The starting design is a 78-residue helical minibinder that lays its first helix along a largely helical face of a type II toxin-antitoxin RelE/ParE family toxin from Senegalimassilia.

Target sequence: MACSVEIADEARVGLENAVAYIVAVLHEPSAGTKLLDAFDEFVDTVSELPDLCPLCAEERLAAQGIRKTLVEGYVALYLRKHGTVFVIGFFHQTQDYAKLV

Starting design: SMSIKKQIERLAYLNYLAVRWLYEHGIHEEIFKVFDLTKKELRKLAKDPNATEEDKELVKKVLAQLDKDEAEIAKMLA

In silico complex, binder last:
């Protein structure tokens, strides 16, 4: 019924780097905790509703079933294979993430 | 909404990630500023009117561990 969720290493590193930047450069630890909480909520949401978010606008990504949503202004990319959701990328909105996945 | 316990645990994790990031980028002097920032936030949580005695004890444990980590990094960078 609910999908299991797997966080790919690239997505985990993207999240960790975003959080680290928020704390180390922006000096906003409360925004960092908010991002981590929002990411957990995103994981819960896509576990229950894997098809909720739209396919990527980029044709190559959409053909692979890759979906996009925003998590506290960051881009999360995921796809579902059978009963598992794979979170495959996590990027700042200014990154050209379509060329990185 | 995030519980105080969860906020304390996330602050410890954030500190680790930020310190690791600064170390990897060679920005060593900023590491100690991150420790100070994290400790300040933890002390605010201990003073939160909703903090239980368990939450306050957790803050004490995390602060003690951060002091140890900071001292160890200072030795490593000396």
């Amino acid at each position: 019924m609910a999908c299991s969720v797997e966080i790919a290493d690239e997505a985990r590193v993207g999240l960790e780097n975003a959080v680290a930047y928020i704390v180390a450069v922006l000096h906003e630890p409360s925004a960092g905790t908010k991002l981590l909480d929002a990411f957990d909520e995103f994981v819960d949401t896509v576990s229950e509703l894997p098809d909720l978010c739209p396919l990527c606008a980029e044709e190559r990504l959409a053909a692979q079933g890759i979906r996009k949503t925003l998590v506290e202004g960051y881009v999360a990319l995921y796809l579902r294979k059978h009963g598992t959701v794979f979170v495959i990328g996590f990027f700042h909105q200014t990154q050209d993430y379509a060329k990185l996945v | 909404s995030m519980s105080i316990k969860k906020q304390i645990e996330r602050l410890a994790y954030l500190n680790y990630l930020a310190v690791r990031w600064l170390y990897e980028h060679g920005i060593h002097e900023e590491i100690f500023k991150v420790f100070d920032l994290t400790k300040k936030e933890l002390r605010k949580l201990a003073k939160d009117p909703n903090a239980t005695e368990e939450d306050k004890e957790l803050v004490k444990k995390v602060l003690a561990q951060l002091d140890k980590d900071e001292a160890e990094i200072a030795k490593m960078l000396a």

All structures and binding effects here are model predictions, and experiments might show something different.

On the binder's first helix, Leu14 sits among target Val19, Val23, Pro29, Gly32, Thr33 and Leu36, while Ala18, Trp21 and Leu22 cover the surface around target Ala24. At the margins, binder Arg10 and Arg20 form salt bridges with target Asp40 and Glu16, respectively. The second helix brings Leu37 against target His27 and Glu41 against target Pro29. This design is our initial running best, and every edit is to the binder.

The first candidate combines Leu14Tyr, in that central hydrophobic patch, with Arg20Ile, at the salt bridge to target Glu16. It is predicted to behave as a severely compromised binder. No reliable bound arrangement emerges. Tyrosine may be too bulky for the patch, and isoleucine cannot pair with a carboxylate, so either edit could be responsible.

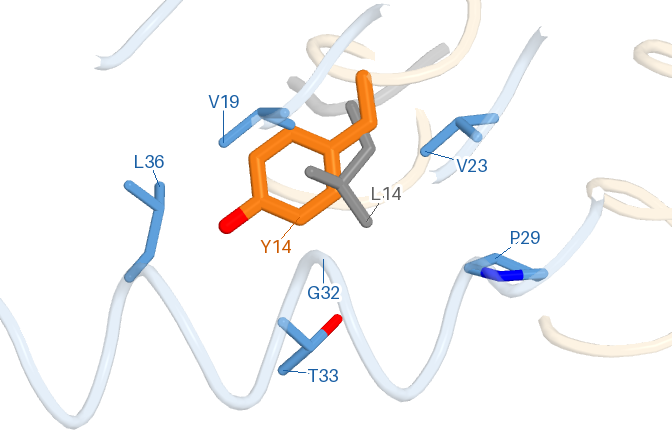
Leu14Tyr is shown with the old side chain in gray, the new one in orange, and target Val19, Val23, Pro29, Gly32, Thr33 and Leu36 in blue. Only one of the repeated predictions is pictured each time, with dashes for its possible hydrogen bonds; the description keeps to bonds found in a majority of the models.

Ala18Ser adds a hydroxyl to a methyl resting on target Val23 and Ala24, while Val34Leu enlarges a second-helix residue that grazes the same pair. With these in place, the binder is predicted to fall far short of the running best. Both new residues lose target Ala24. A hydroxyl is probably poorly satisfied on this nonpolar surface, though the leucine may also disturb the fit.

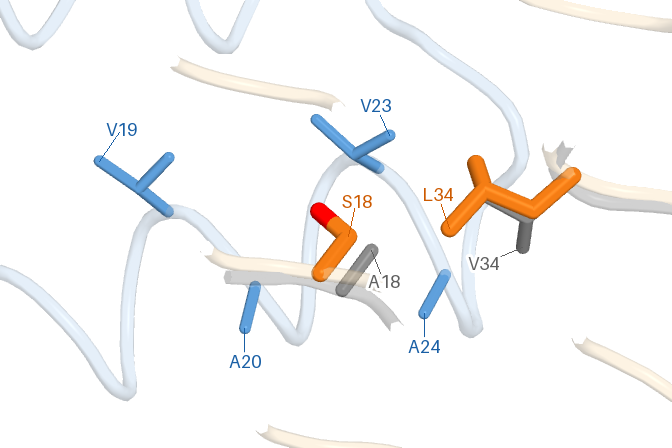
Ala18Ser and Val34Leu appear beside target Val19, Ala20, Val23 and Ala24.

Ala18Trp puts a large ring at that same contact with target Val23 and Ala24, and Lys6Arg replaces a lysine that skims target Asp37 and Asp40. Predicted affinity drops sharply. Arg6 gains a salt bridge to target Asp40 and Trp18 reaches target Pro29, but binder Met2 and Leu11 leave target Thr33, and Leu14 loses target Val19. The indole seems to lever the helix out of its seat.

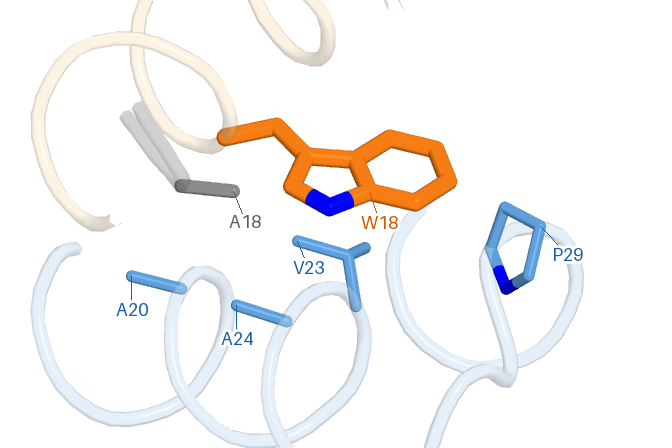
Ala18Trp is drawn with target Ala20, Val23, Ala24 and Pro29.

On the second helix, Glu30His and Leu37Ser change the neighbours of target His27, which the glutamate brushes and the leucine lies against. This variant behaves as a compromised binder in the model. Ser37 contacts target His27 and Pro29, while binder Leu14 loses that proline. Serine plausibly covers this edge less well than leucine, although His30 may contribute.

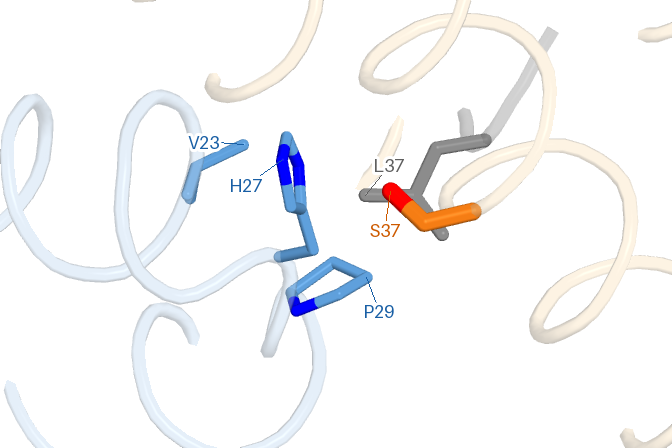
Leu37Ser is shown near target Val23, His27 and Pro29.

Ala18Gly removes the methyl facing target Val23 and Ala24, and Glu30Tyr replaces the glutamate near target His27. The edited binder is expected to underperform the running best. Gly18 only grazes the surface, Tyr30 brushes target Ala24, and although binder Leu17 gains target Ala20, Leu14 loses target Leu36. Glycine likely costs both packing and helix stability.

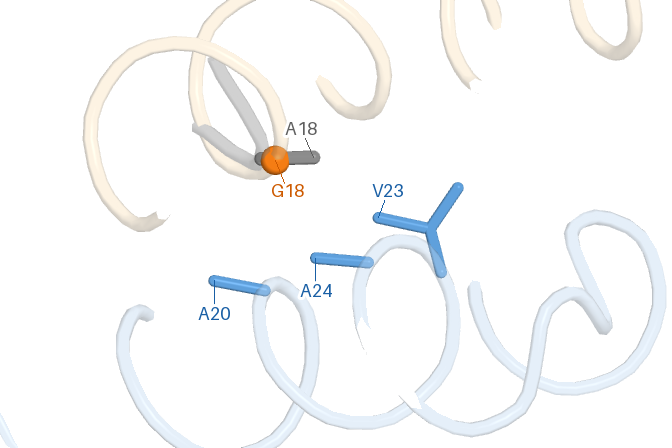
Ala18Gly appears opposite target Ala20, Val23 and Ala24.

Arg10Phe replaces the arginine that lies across target Thr33 and Leu36 and pairs with target Asp40. It comes with Lys6Met, at the lysine skimming target Asp37 and Asp40. Predicted affinity increases, and both edits enter the running best. Phe10 gives up the salt bridge but rests on target Thr33, Leu36 and Asp37, while Met6 only brushes that aspartate. I suspect a ring laid on the helix is worth more than an exposed ion pair, though the edits are not separated.

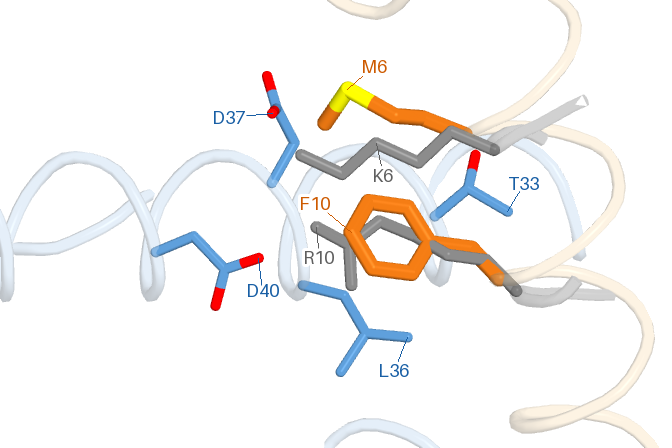
Arg10Phe and Lys6Met are drawn with target Thr33, Leu36, Asp37 and Asp40.

From there, Trp21Val shrinks the residue covering target Ala20 and Val25, and Leu37Tyr enlarges the one now against target His27 and Pro29. The variant is modelled as a badly compromised binder. It finds no dependable placement, so there are no contacts to read. Lost indole surface and crowding at the target's loop are both plausible causes.

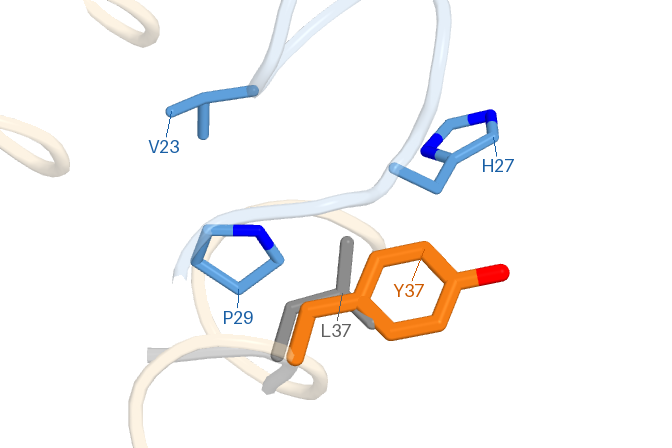
Leu37Tyr is shown beside target Val23, His27 and Pro29.

Phe10Gln replaces the ring on target Thr33, Leu36 and Asp37, and Tyr13Lys replaces a tyrosine that hydrogen bonds to target Glu16 and leans on target Leu36. With both in place, the binder is predicted to underperform the running best by a wide margin. Gln10 loses target Asp37, and Lys13 hardly reaches target Leu36 and forms no salt bridge. Flexible polar chains probably shelter that leucine poorly.

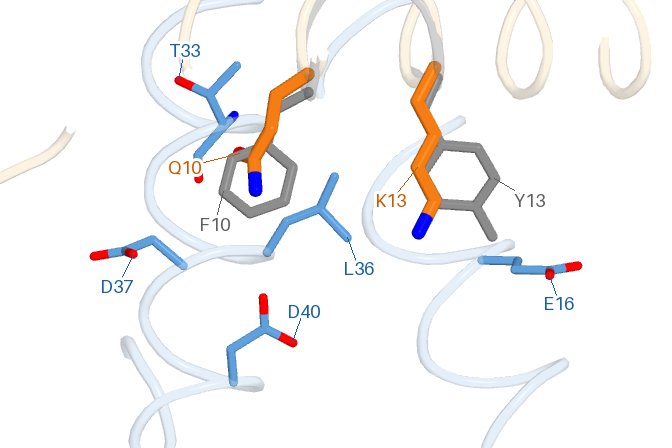
Phe10Gln and Tyr13Lys appear with target Glu16, Thr33, Leu36, Asp37 and Asp40.

Tyr13Phe removes just the hydroxyl that bonds to target Glu16, while Ser1Pro alters the binder's terminus, loosely near target Asp37 and Glu41. Computed affinity decreases. Phe13 keeps target Leu36 without the hydrogen bond, Pro1 makes no lasting contact, and binder Leu17 loses target Val19. The hydroxyl may help position the ring at this polar margin, but the proline could also matter.

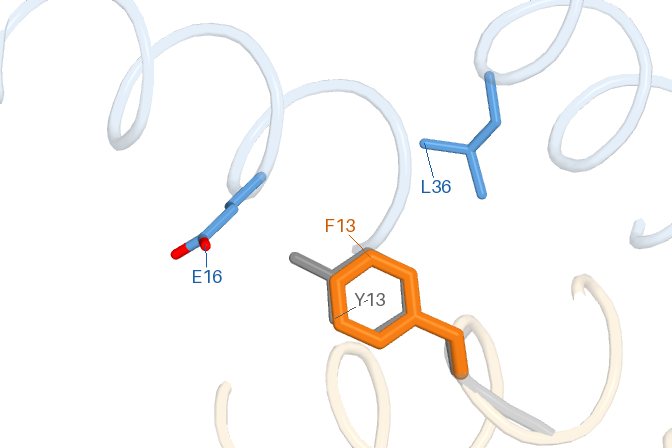
Tyr13Phe is drawn with target Glu16 and Leu36.

Phe10Leu puts an aliphatic chain where the ring meets target Thr33, Leu36 and Asp37, and Leu22Ile reshapes a contact with target Ala24. The prediction is a compromised binder. Ile22 keeps its partner, but Leu10 misses target Asp37, and binder Tyr13, Leu17 and Ala18 lose contacts with target Glu16, Val19 and Ala24, respectively. Hydrophobicity alone appears insufficient at position 10, unless the isoleucine is what shifts the helix.

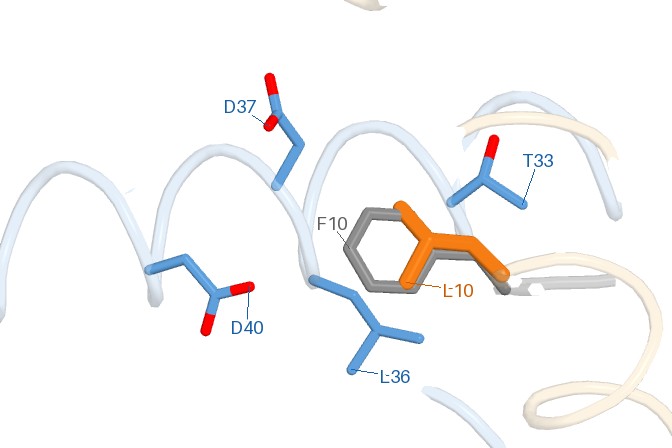
Phe10Leu is shown against target Thr33, Leu36, Asp37 and Asp40.

Met6Tyr changes a residue that skims target Asp37, and Glu41Val shortens the binder glutamate lying on target Pro29. So edited, the binder trails the running best in the prediction. Tyr6 has no stable partner, and Val41 still meets the proline. These small contact changes do not explain the loss.

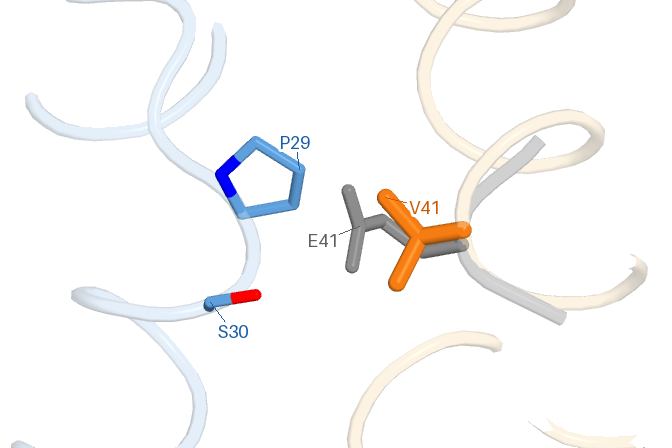
Glu41Val appears next to target Pro29 and Ser30.

Leu14Ile moves the branch point of the central residue, currently against target Val23, Pro29, Gly32 and Thr33, and His25Arg changes a position with no regular target contact. Modelled affinity rises, and both edits are carried forward. Ile14 trades target Thr33 for target Val19 and Leu36, while Arg25 stays off the interface. A better hydrophobic fit is the likelier explanation, though an indirect effect of the arginine remains possible.

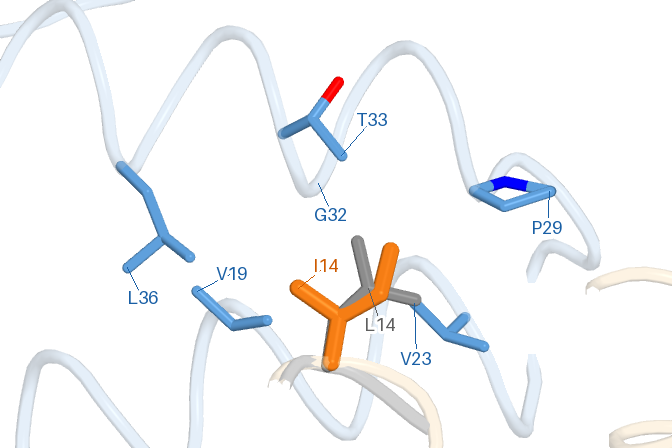
Leu14Ile is drawn among target Val19, Val23, Pro29, Gly32, Thr33 and Leu36.

Gln7Thr changes a residue grazing target Thr33, and Val34Leu lengthens a valine that now rests on target Ala24. This variant is expected to behave as a weaker binder. Thr7 keeps its light touch, but Leu34 loses the alanine and only skims target Val23, even as binder Leu37 gains target Pro29. The compact valine probably suits this space better.

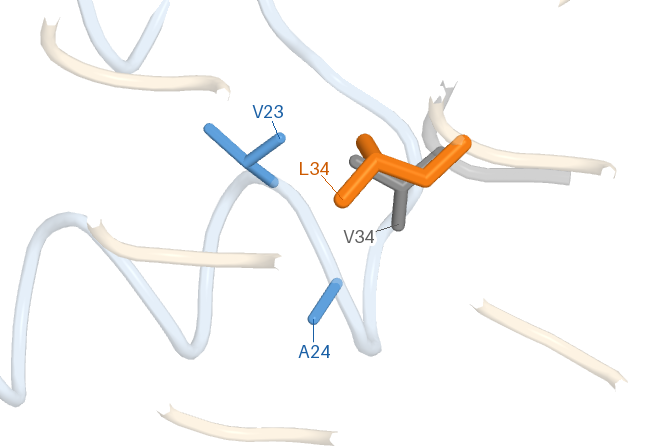
Val34Leu is shown with target Val23 and Ala24.

Leu22Phe enlarges another neighbour of target Ala24, and Glu41Asp shortens the glutamate that lies on target Pro29 and now hydrogen bonds to target Ser30. With these edits, the binder is computed to perform far below the running best. Phe22 keeps the alanine but binder Val34 loses it, and Asp41 scarcely reaches either partner. Aspartate may be too short, and the ring may displace the valine.

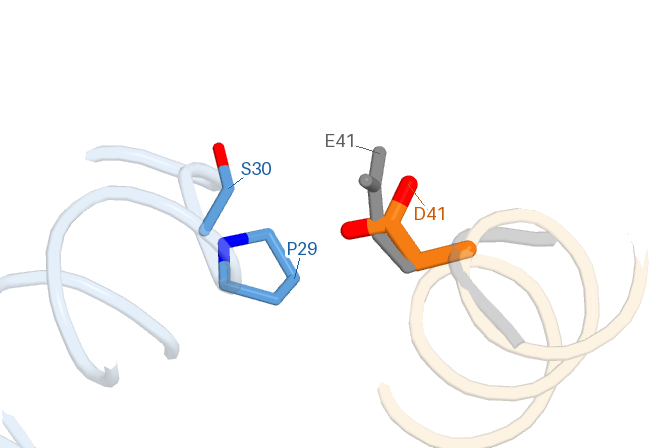
Glu41Asp appears beside target Pro29 and Ser30.

The next candidate pairs Glu41Asp, at that contact with target Pro29 and Ser30, with Ala18Ser, facing target Val23 and Ala24. Predicted affinity falls steeply. Asp41 again lacks the hydrogen bond, Ser18 loses target Ala24, and binder Ile14 loses target Gly32, although Val34 gains target Val23. Each edit repeats its earlier local defect, which suggests that both contribute.

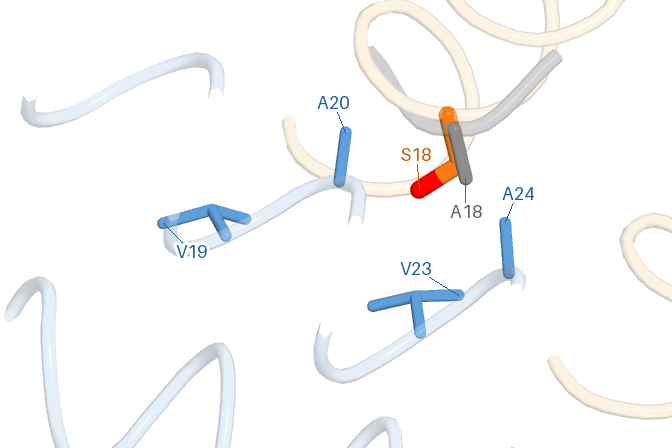
Ala18Ser is drawn opposite target Val19, Ala20, Val23 and Ala24.

Phe10His changes the ring on target Thr33, Leu36 and Asp37, and Tyr13Met replaces the tyrosine, which in this running best simply leans on target Leu36. The variant comes out as a compromised binder in the model. Both new residues keep the same partners, so the contacts offer no explanation. Perhaps the more polar imidazole and the flexible methionine bury that surface less effectively.

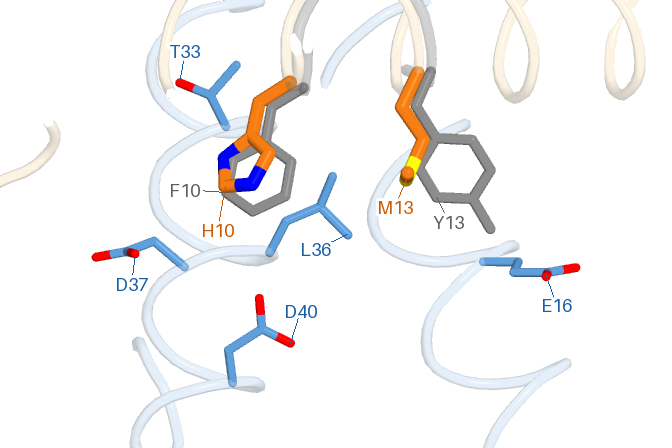
Phe10His and Tyr13Met are shown with target Glu16, Thr33, Leu36, Asp37 and Asp40.

Ala18Leu adds aliphatic bulk against target Val23 and Ala24, while Leu37Met alters the contact with target His27. With both present, the binder is predicted to underperform the running best greatly. No convincing complex forms in the model. Methionine is a fairly conservative replacement, so I suspect the helices approach too closely at position 18 to admit leucine.

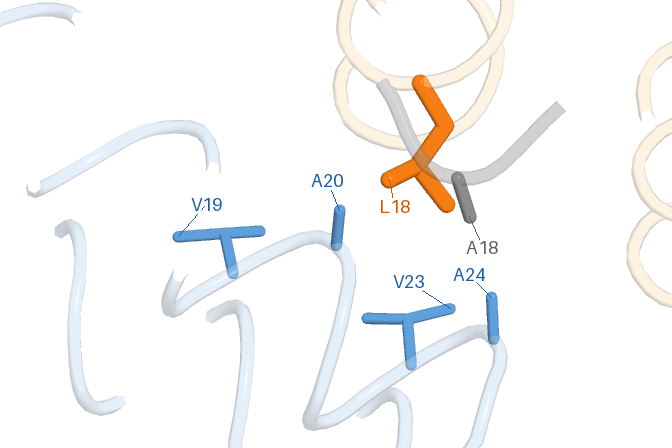
Ala18Leu appears with target Val19, Ala20, Val23 and Ala24.

Ile27Glu, in a binder loop, and Gln65Glu, on the third helix, replace residues with no persistent target contact. Predicted affinity is essentially maintained, and the running best stays as it is. Neither glutamate engages the target, which probably explains the tolerance, although binder Ala18 slips off target Ala24.

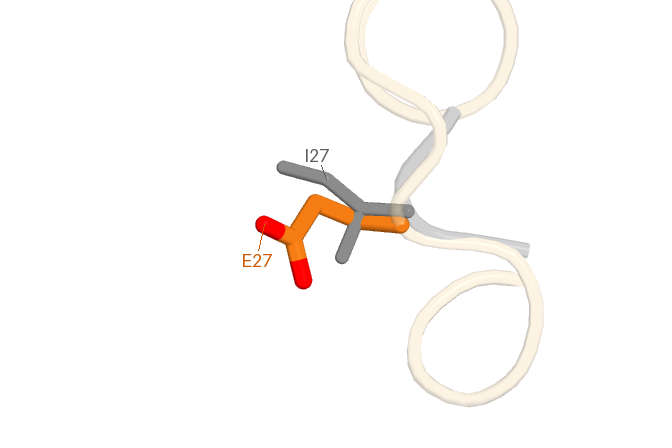
Ile27Glu is shown with no target residue close enough to draw.

Trp21Met replaces the indole spanning target Ala20, Ala24 and Val25, and Glu41Thr changes the partner of target Pro29 and Ser30. The variant is predicted to be a poorer binder. Met21 touches target Ala20 and Tyr21 instead, and Thr41 keeps the proline without the hydrogen bond. Binder Leu11 gains target Pro29, apparently too little to offset the lost breadth and reach.

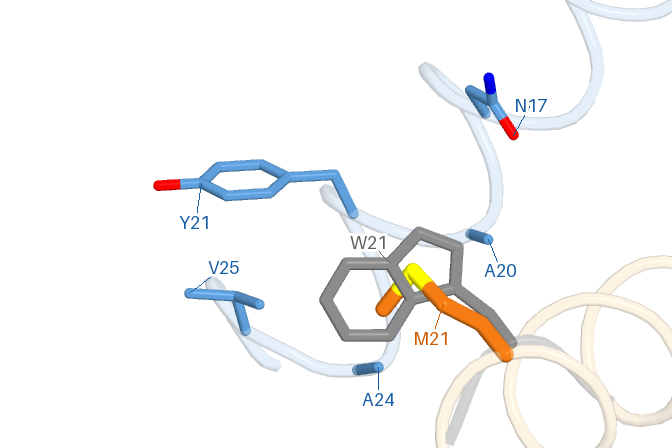
Trp21Met is drawn with target Asn17, Ala20, Tyr21, Ala24 and Val25.

The best design of the series carries Lys6Met, Arg10Phe, Leu14Ile and His25Arg, and it ranks far above the start in predicted binding, with a confidently modelled interface.

Final sequence: SMSIKMQIEFLAYINYLAVRWLYERGIHEEIFKVFDLTKKELRKLAKDPNATEEDKELVKKVLAQLDKDEAEIAKMLA

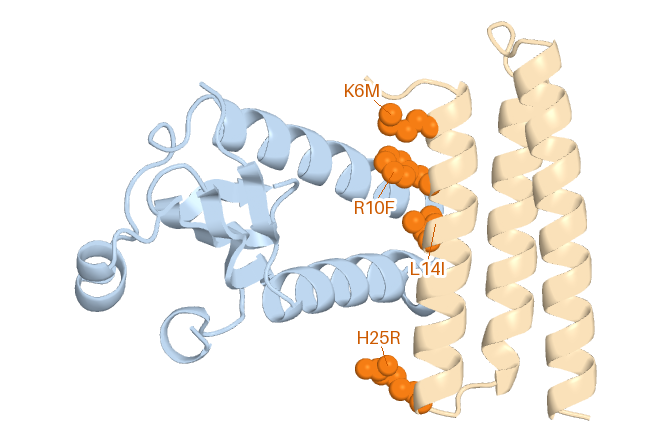
The whole final complex is shown with the target in pale blue, the binder in pale orange, and the side chains that differ from the start as orange spheres.

Because the edits come in pairs, preferences at single positions are inferences. What the predictions favor against this target is a closely fitted, mostly nonpolar helix face. That means phenylalanine at binder position 10 over target Thr33, Leu36 and Asp37, tyrosine at 13 beside target Leu36, and isoleucine at 14 in the patch around target Val19 and Val23. It continues with alanine at 18, tight against target Val23 and Ala24, and a broad tryptophan at 21 reaching target Val25. The best design also retains Leu22 on target Ala24 and Arg20 paired with target Glu16.

On the second helix, the predictions favor a compact valine at 34, leucine at 37 against target His27, and a glutamate at 41 long enough to reach target Ser30. They argue against enlarging, removing or hydroxylating the methyl at 18, putting a bulky ring at 14, replacing the aromatics at 10, 13 and 21 with smaller or more polar side chains, and shortening 41. Added negative charge appears tolerated at 27 and 65, away from the interface, but an extra salt bridge at the rim is not expected to rescue a poor fit in the centre.